User: The target is a DUF2750 domain-containing protein from Alteromonadaceae.

Target sequence: MSSQALIDANDRLTTKQRYQSFIEQARKAQQVWTLSDEQGCLIIETGDEKVLLLWSEQALAEHWASKDHANFKALAISLSDLTEKWLPGMANDGFDLAVAPSFAGEGTIVAPLDLADELSSGKIK

Starting binder: SAIERAKELARMLENGEGDIKEVAREIRENVEKFREEAEKSEELRKVYDMVISFARDLEKGIPNYPGLGWQIRMLKKYIEELEELLSQ

Predicted structure:
Amino acid sequence: MSSQALIDANDRLTTKQRYQSFIEQARKAQQVWTLSDEQGCLIIETGDEKVLLLWSEQALAEHWASKDHANFKALAISLSDLTEKWLPGMANDGFDLAVAPSFAGEGTIVAPLDLADELSSGKIK
Amino acid sequence: SAIERAKELARMLENGEGDIKEVAREIRENVEKFREEAEKSEELRKVYDMVISFARDLEKGIPNYPGLGWQIRMLKKYIEELEELLSQ
């Protein structure tokens, strides 16, 4: 599937469907993607929330970044690193995740330990 | 001693001192001297593996992200636990 076809298919999904797809694809691929530059990972502050953005596919992260964050590059995180190190550390430091944002709709905001549980079990909360 | 050096290096990481990748490499090298001793009990091996895993991640140069400080604190904590178990 071409990157554009993947992006187009993803844009037809609802926010909940993108979250479900993210869980399924992250478990299948055993990795997820975020955005980073030389200074560190992109963090978005919205209201009282500070979030790290996650996607299941490199092309989805790159497409989202291309509009307003073109200086950021996709960074792969293995599922084991994510669940064993990143998510516990983010829970301790008070950060959440925004999962699968697209130009068609916002991402799902999820607490780190809830996301770790769903990735381990495969169940959608 | 190797464990005392690893503890000092972990304090350096916590204080933002030195190059993270190089300090983490030195931590791993010192802790690896206990590889054979770590195989003597399941509890010791688990803590040894945690130290090595956290050190290797830092050595690879993971990006600055919101949980990095916690990873450094956990590395330091596991090194201290390793020292305690080795002293038994």

Reply: All structures and binding outcomes here are computed predictions, not assay measurements.

User: Is predicted binding enhanced by the Y65->W, G67->L variant?

Reply: No, diminished. In the binder's loop, Y65 rests against target W86, while G67 has no steady contact. Both replacements are bulkier and may crowd the loop, but the variant has no reliable pose to confirm that.

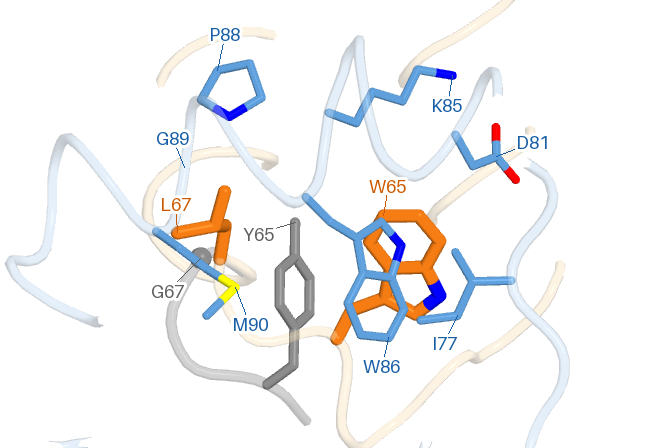
Y65->W and G67->L overlaid on the parent pose near target K85, W86 and M90, with old side chains gray, new ones orange and target residues blue. Here and below, any dashes link polar atoms that lie close in one sampled model; the description keeps to bonds found in a majority of the models.

User: Can the L44->A, Y65->R variant out-bind the parent sequence?

Reply: Yes, by a wide predicted margin, so it becomes the parent sequence. Binder position 44, in helix 3, stays off the interface, and R65 lies against target W86 as tyrosine did. The pose shifts: binder D57 now touches target D81 and hydrogen-bonds to W86, and binder K60 forms a salt bridge with D81. Salt bridges from binder D57 and R73 to target K85 and D93, respectively, disappear. Neither substitution can be credited alone.

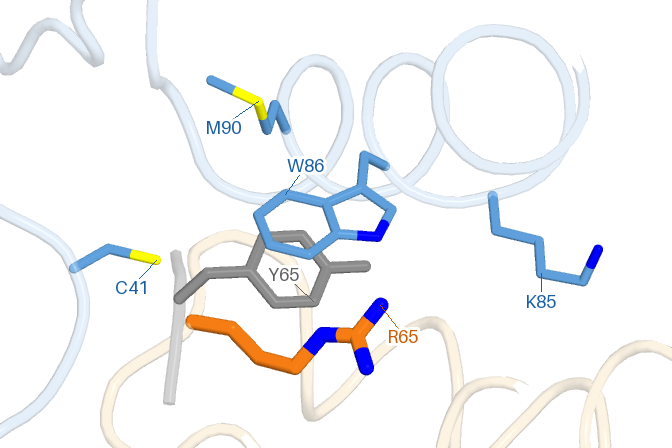
Y65->R beside target C41, K85, W86 and M90.

User: Tag the R35->K, F54->W, N64->S, R65->P variant as better, worse or tied.

Reply: Far worse in the prediction, with no dependable pose. In the parent, binder F54 in helix 3 leans on target K85, R65 meets W86, N64 grazes the target's Q39–C41 loop, and R35 makes no steady contact. Tryptophan may be too large at 54, though the cause is not isolated.

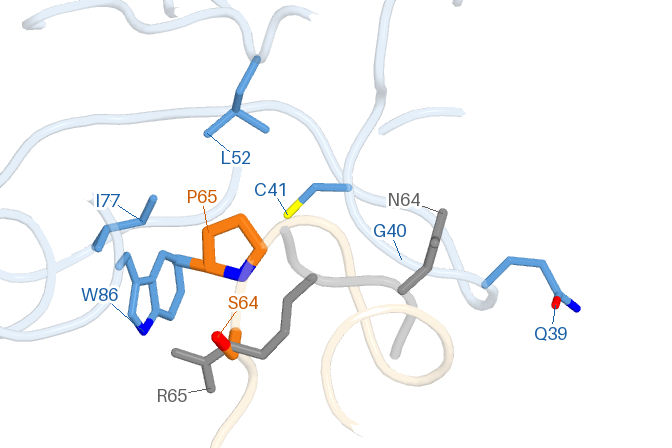
R65->P and N64->S near target Q39, G40, C41 and W86.

User: How does S53->F, F54->E, N64->M, G69->A stack up against the parent sequence?

Reply: Far behind in predicted binding, and without a clear placement. The binder gives up both the S53 hydroxyl that hydrogen-bonds to target K85 and the F54 ring against that lysine, a plausible cost. N64 and G69 have only glancing contacts to lose.

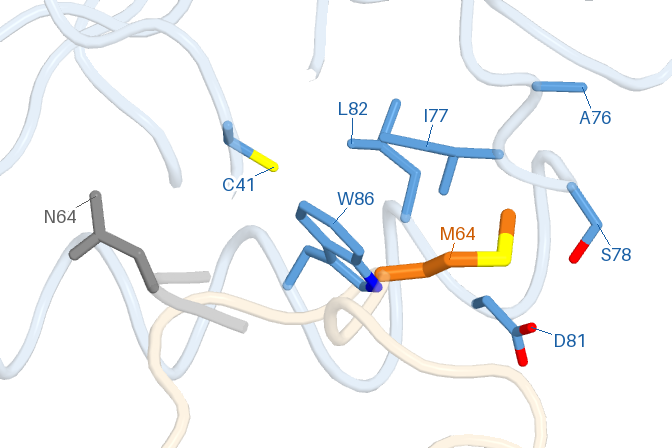
N64->M overlaid on the parent pose near target C41, I77 and W86.

User: Is the M50->K, Q71->M variant a tighter or a looser binder?

Reply: Tighter, as modelled, and both substitutions carry forward. Binder position 50 stays out of contact. In helix 4, M71 lies against target K85 as glutamine did, perhaps suiting the lysine's hydrocarbon stem better. Binder P63 gains a backbone hydrogen bond with target C41, while binder D57 loses its packing on target D81 and its bond to W86.

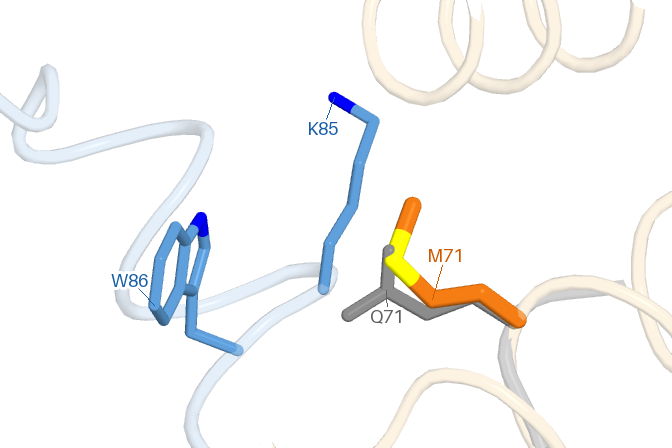
Q71->M beside target K85 and W86.

User: Would you expect F54->Y, N64->L, R65->V, R73->K to loosen the binder's hold?

Reply: Yes, it is predicted to loosen greatly, leaving no credible pose. The substitutions alter the binder's packing on target K85 (F54), G40 (N64) and W86 (R65), plus R73's light touch on N92 and D93. The contacts single out no culprit.

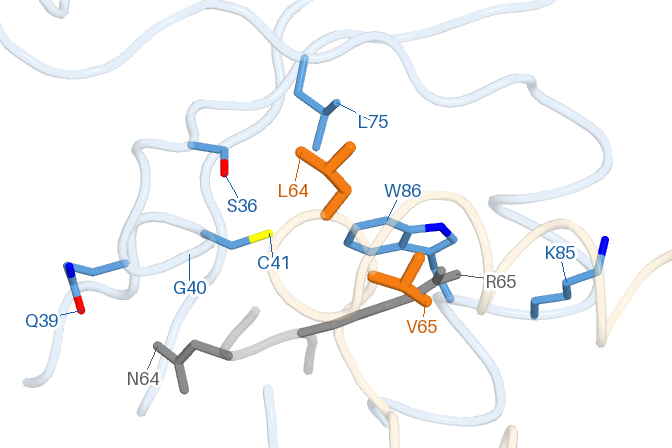
N64->L and R65->V overlaid on the parent pose near target G40, C41 and W86.

User: Does S53->E, D57->S, N64->K, R65->L enhance predicted binding?

Reply: No, it is sharply diminished, and the pose is unresolved. Binder S53 and D57 both meet target K85. Removing D57 should ease repulsion from target D81, but E53 brings another acid to that area, while the loop residues touching target G40 and W86 also change.

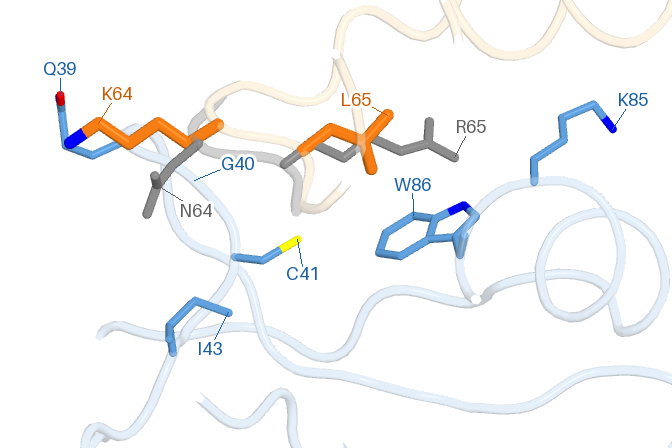
N64->K and R65->L near target G40, C41 and W86.

User: Can R65->F, P66->L out-bind the parent sequence?

Reply: No, it is predicted to fall far short, with no settled pose. Binder R65 touches target W86, while P66 nestles among target C41, I43, L52, W86, M90 and F95. Leucine is also nonpolar, so this patch may need proline's compact, rigid ring, although F65 could contribute to the loss.

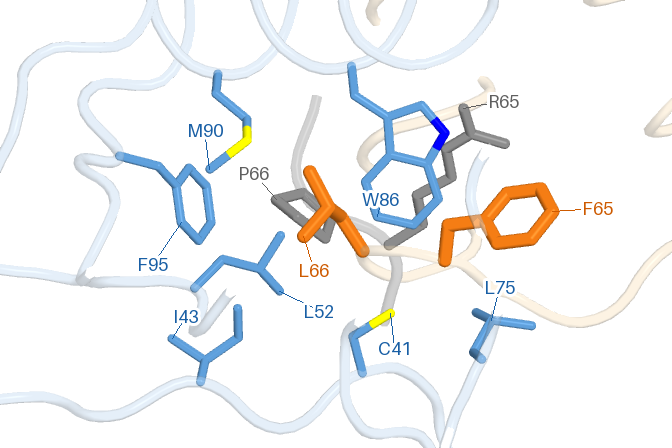
P66->L and R65->F near target I43, L52, W86, M90 and F95.

User: Better, worse or tied: R65->P, M71->R, M74->A, Y78->F?

Reply: Far better by prediction, making this the parent sequence. Binder R71 reaches target W86 as well as K85; arginine can lay its flat, charged tip against an aromatic ring, which may help. P65 gives up its own contact with W86, and positions 74 and 78 stay off the interface. Binder I62 gains packing on target C41, while the K60–D81 salt bridge, P63–C41 hydrogen bond and P66–I43 contact (binder first in each) are lost. R65->P also appeared in a much weaker predicted variant, so its company evidently matters.

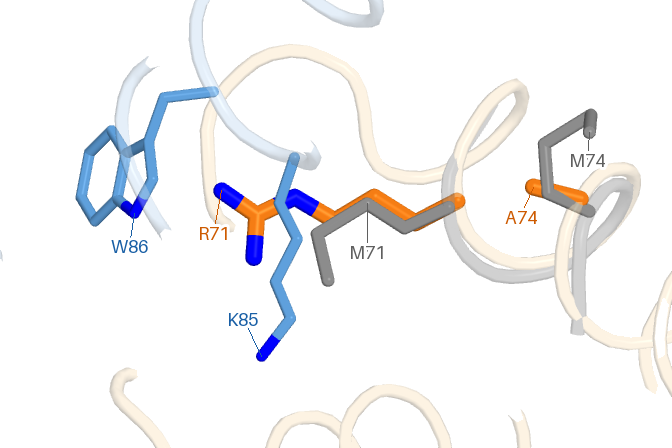
M71->R and M74->A, with target K85 and W86.

User: Where does D57->N, G67->A, W70->Y, R71->Q stand against the parent sequence?

Reply: Far behind in the model, with no trustworthy pose. Binder W70 spans target K85, P88, G89 and N92, and R71 covers K85 and W86. Smaller replacements probably cover less of this helix. The variant also neutralizes binder D57 beside target K85 and adds a methyl where G67 skims the target.

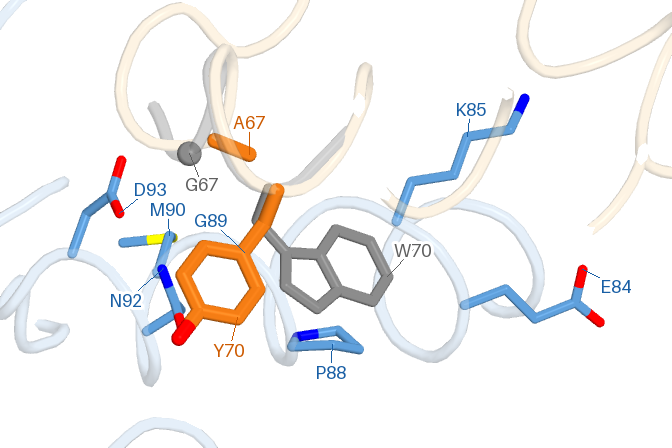
W70->Y and G67->A overlaid on the parent pose near target K85, P88, G89 and N92.

User: Tighter or looser with F54->Y, D57->E, P66->E, R73->L?

Reply: Much looser, as computed, and the placement is uncertain. Binder P66 sits against target W86, M90 and F95, a greasy site likely to disfavor glutamate. The binder's F54 and D57 contacts with target K85 may suffer too, whereas R73 only brushes N92.

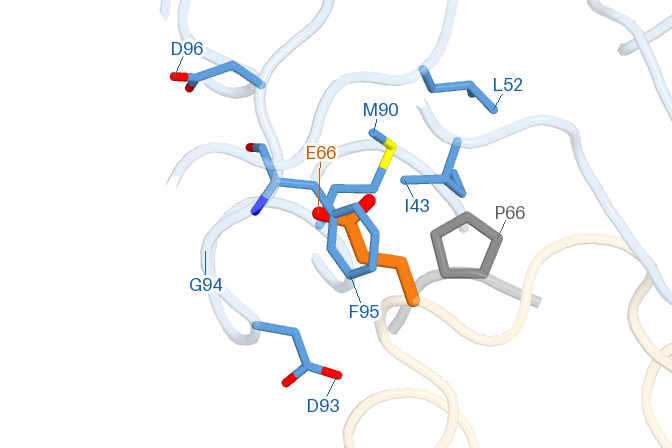
P66->E overlaid on the parent pose near target L52, M90 and F95.

User: Should F54->M, R71->F loosen the hold?

Reply: Yes, a large loss is predicted, with no convincing pose. Both binder residues press on target K85, and R71 also meets W86. The replacements can still offer nonpolar packing, which suggests that shape or charge matters too.

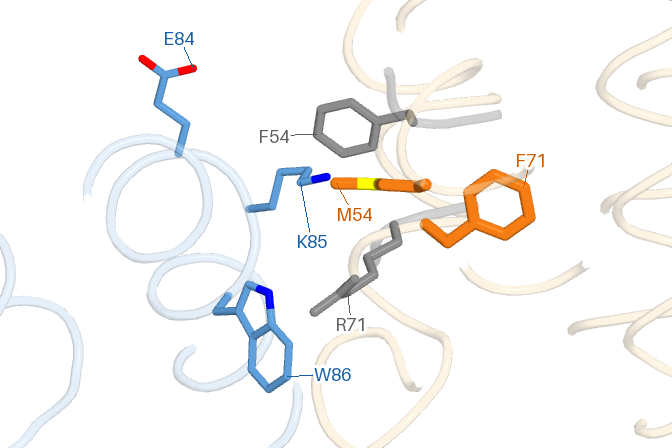
F54->M and R71->F beside target E84, K85 and W86.

User: Is modelled binding enhanced by D57->V, P66->G, L68->F, R73->M?

Reply: No, greatly diminished, and no firm pose emerges. Glycine removes the binder's proline ring from target W86, M90 and F95 and probably slackens the loop. Valine removes the binder's acid beside target K85, while L68 and R73 are only marginal contacts.

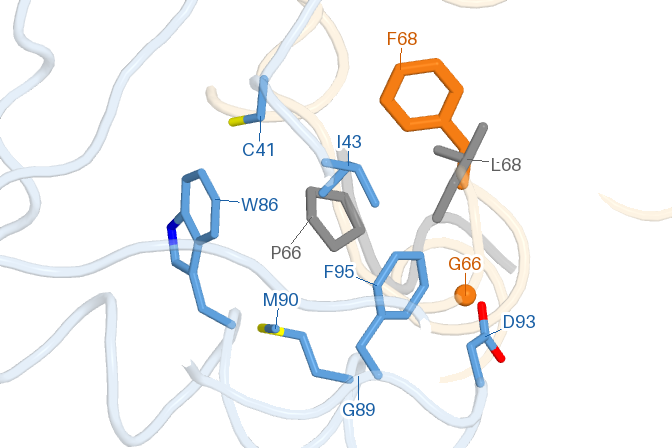
P66->G and L68->F overlaid on the parent pose near target W86, M90, D93 and F95.

User: Can P66->L, G67->Y out-bind the parent sequence?

Reply: No, it falls far short in the prediction and lacks a reliable pose. Besides replacing the binder's well-seated proline, it puts a large ring where G67 skims target G89, M90, D93 and F95, possibly crowding them.

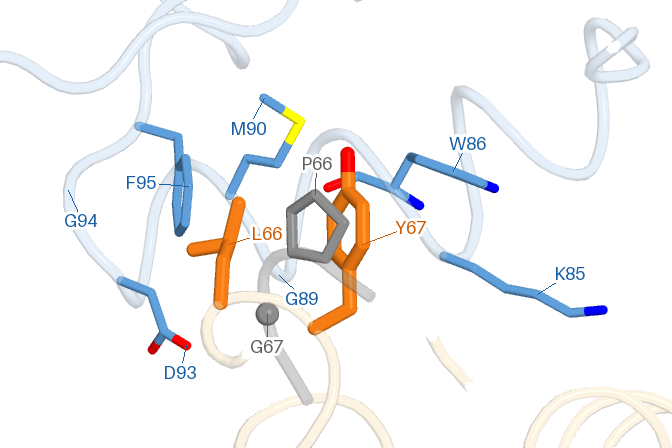
P66->L and G67->Y overlaid on the parent pose near target G89, M90, D93 and F95.

User: Tag F54->L, W70->F, R71->E, R73->Y as better, worse or tied.

Reply: Far worse, as predicted, with the pose undetermined. Binder F54, W70 and R71 all lean on target K85, and all shrink, with the charge reversed at 71. That probably costs more than changing the peripheral R73.

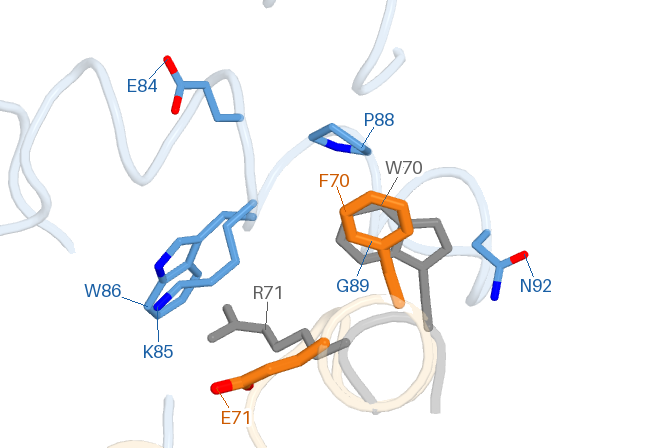
W70->F and R71->E near target K85, W86, P88 and G89.

User: How does S53->E, R73->N compare with the parent sequence?

Reply: Behind it in predicted binding. Binder E53 trades serine's hydrogen bond to target K85 for a salt bridge, but lies close to target D81 and E84, whose repulsion may outweigh that gain. Binder N73 also loses arginine's faint contact with target N92.

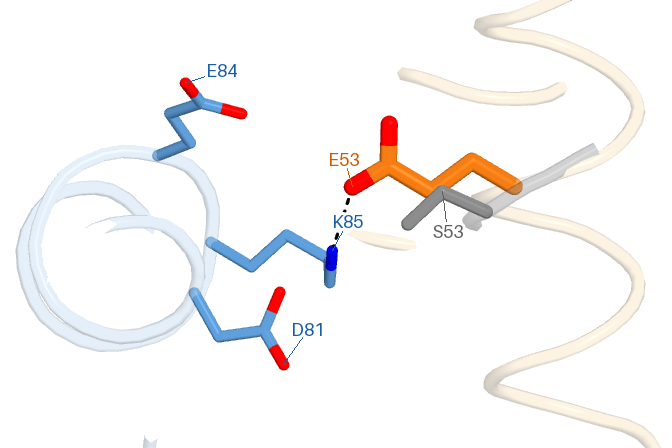
S53->E beside target D81, E84 and K85.

User: Is I62->L, P66->E, L68->I, R71->Q tighter or looser?

Reply: Much looser by prediction, with no dependable pose. Binder I62, P66 and R71 all touch target W86, and I62 also meets C41 and L75. Changing them together, with a charge at 66, likely disrupts that cluster; L68 merely grazes target D93.

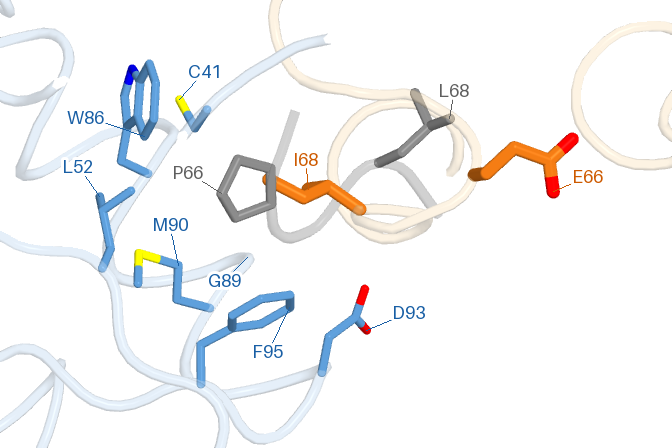
P66->E and L68->I overlaid on the parent pose near target W86, M90, D93 and F95.

User: Which design comes out best, and what does this target want?

Reply: The best design carries L44->A, M50->K, Y65->P, Q71->R, M74->A and Y78->F. It has a confidently modelled interface and is predicted to bind far better than the start.

Final binder: SAIERAKELARMLENGEGDIKEVAREIRENVEKFREEAEKSEEARKVYDKVISFARDLEKGIPNPPGLGWRIRALKKFIEELEELLSQ

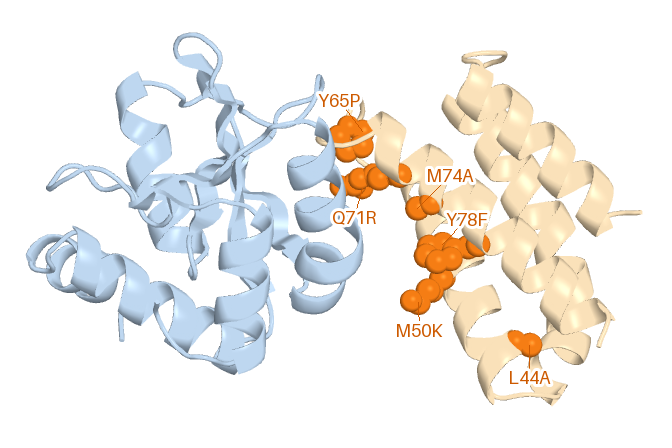
The final complex, with the target pale blue, the binder pale orange and side chains that differ from the start as orange spheres.

The predictions favor a binder that surrounds target K85 and W86. Around K85, that means a small hydrogen-bonding S53, an aromatic F54, D57 despite its closeness to target D81, and a broad W70 extending over target P88, G89 and N92. A long side chain at binder position 71, arginine in the best design, spans K85 and W86. In the binder's loop, nonpolar I62 meets target C41, L75 and W86, P63 meets Q39, and compact P66 fits against W86, M90 and F95. Position 65 need not touch the target.

The predictions disfavor variants that replace binder F54, P66 or W70, enlarge G67, or put an acid at 53 near target D81 and E84. Every variant combines substitutions, so these preferences remain inferences about the individual positions.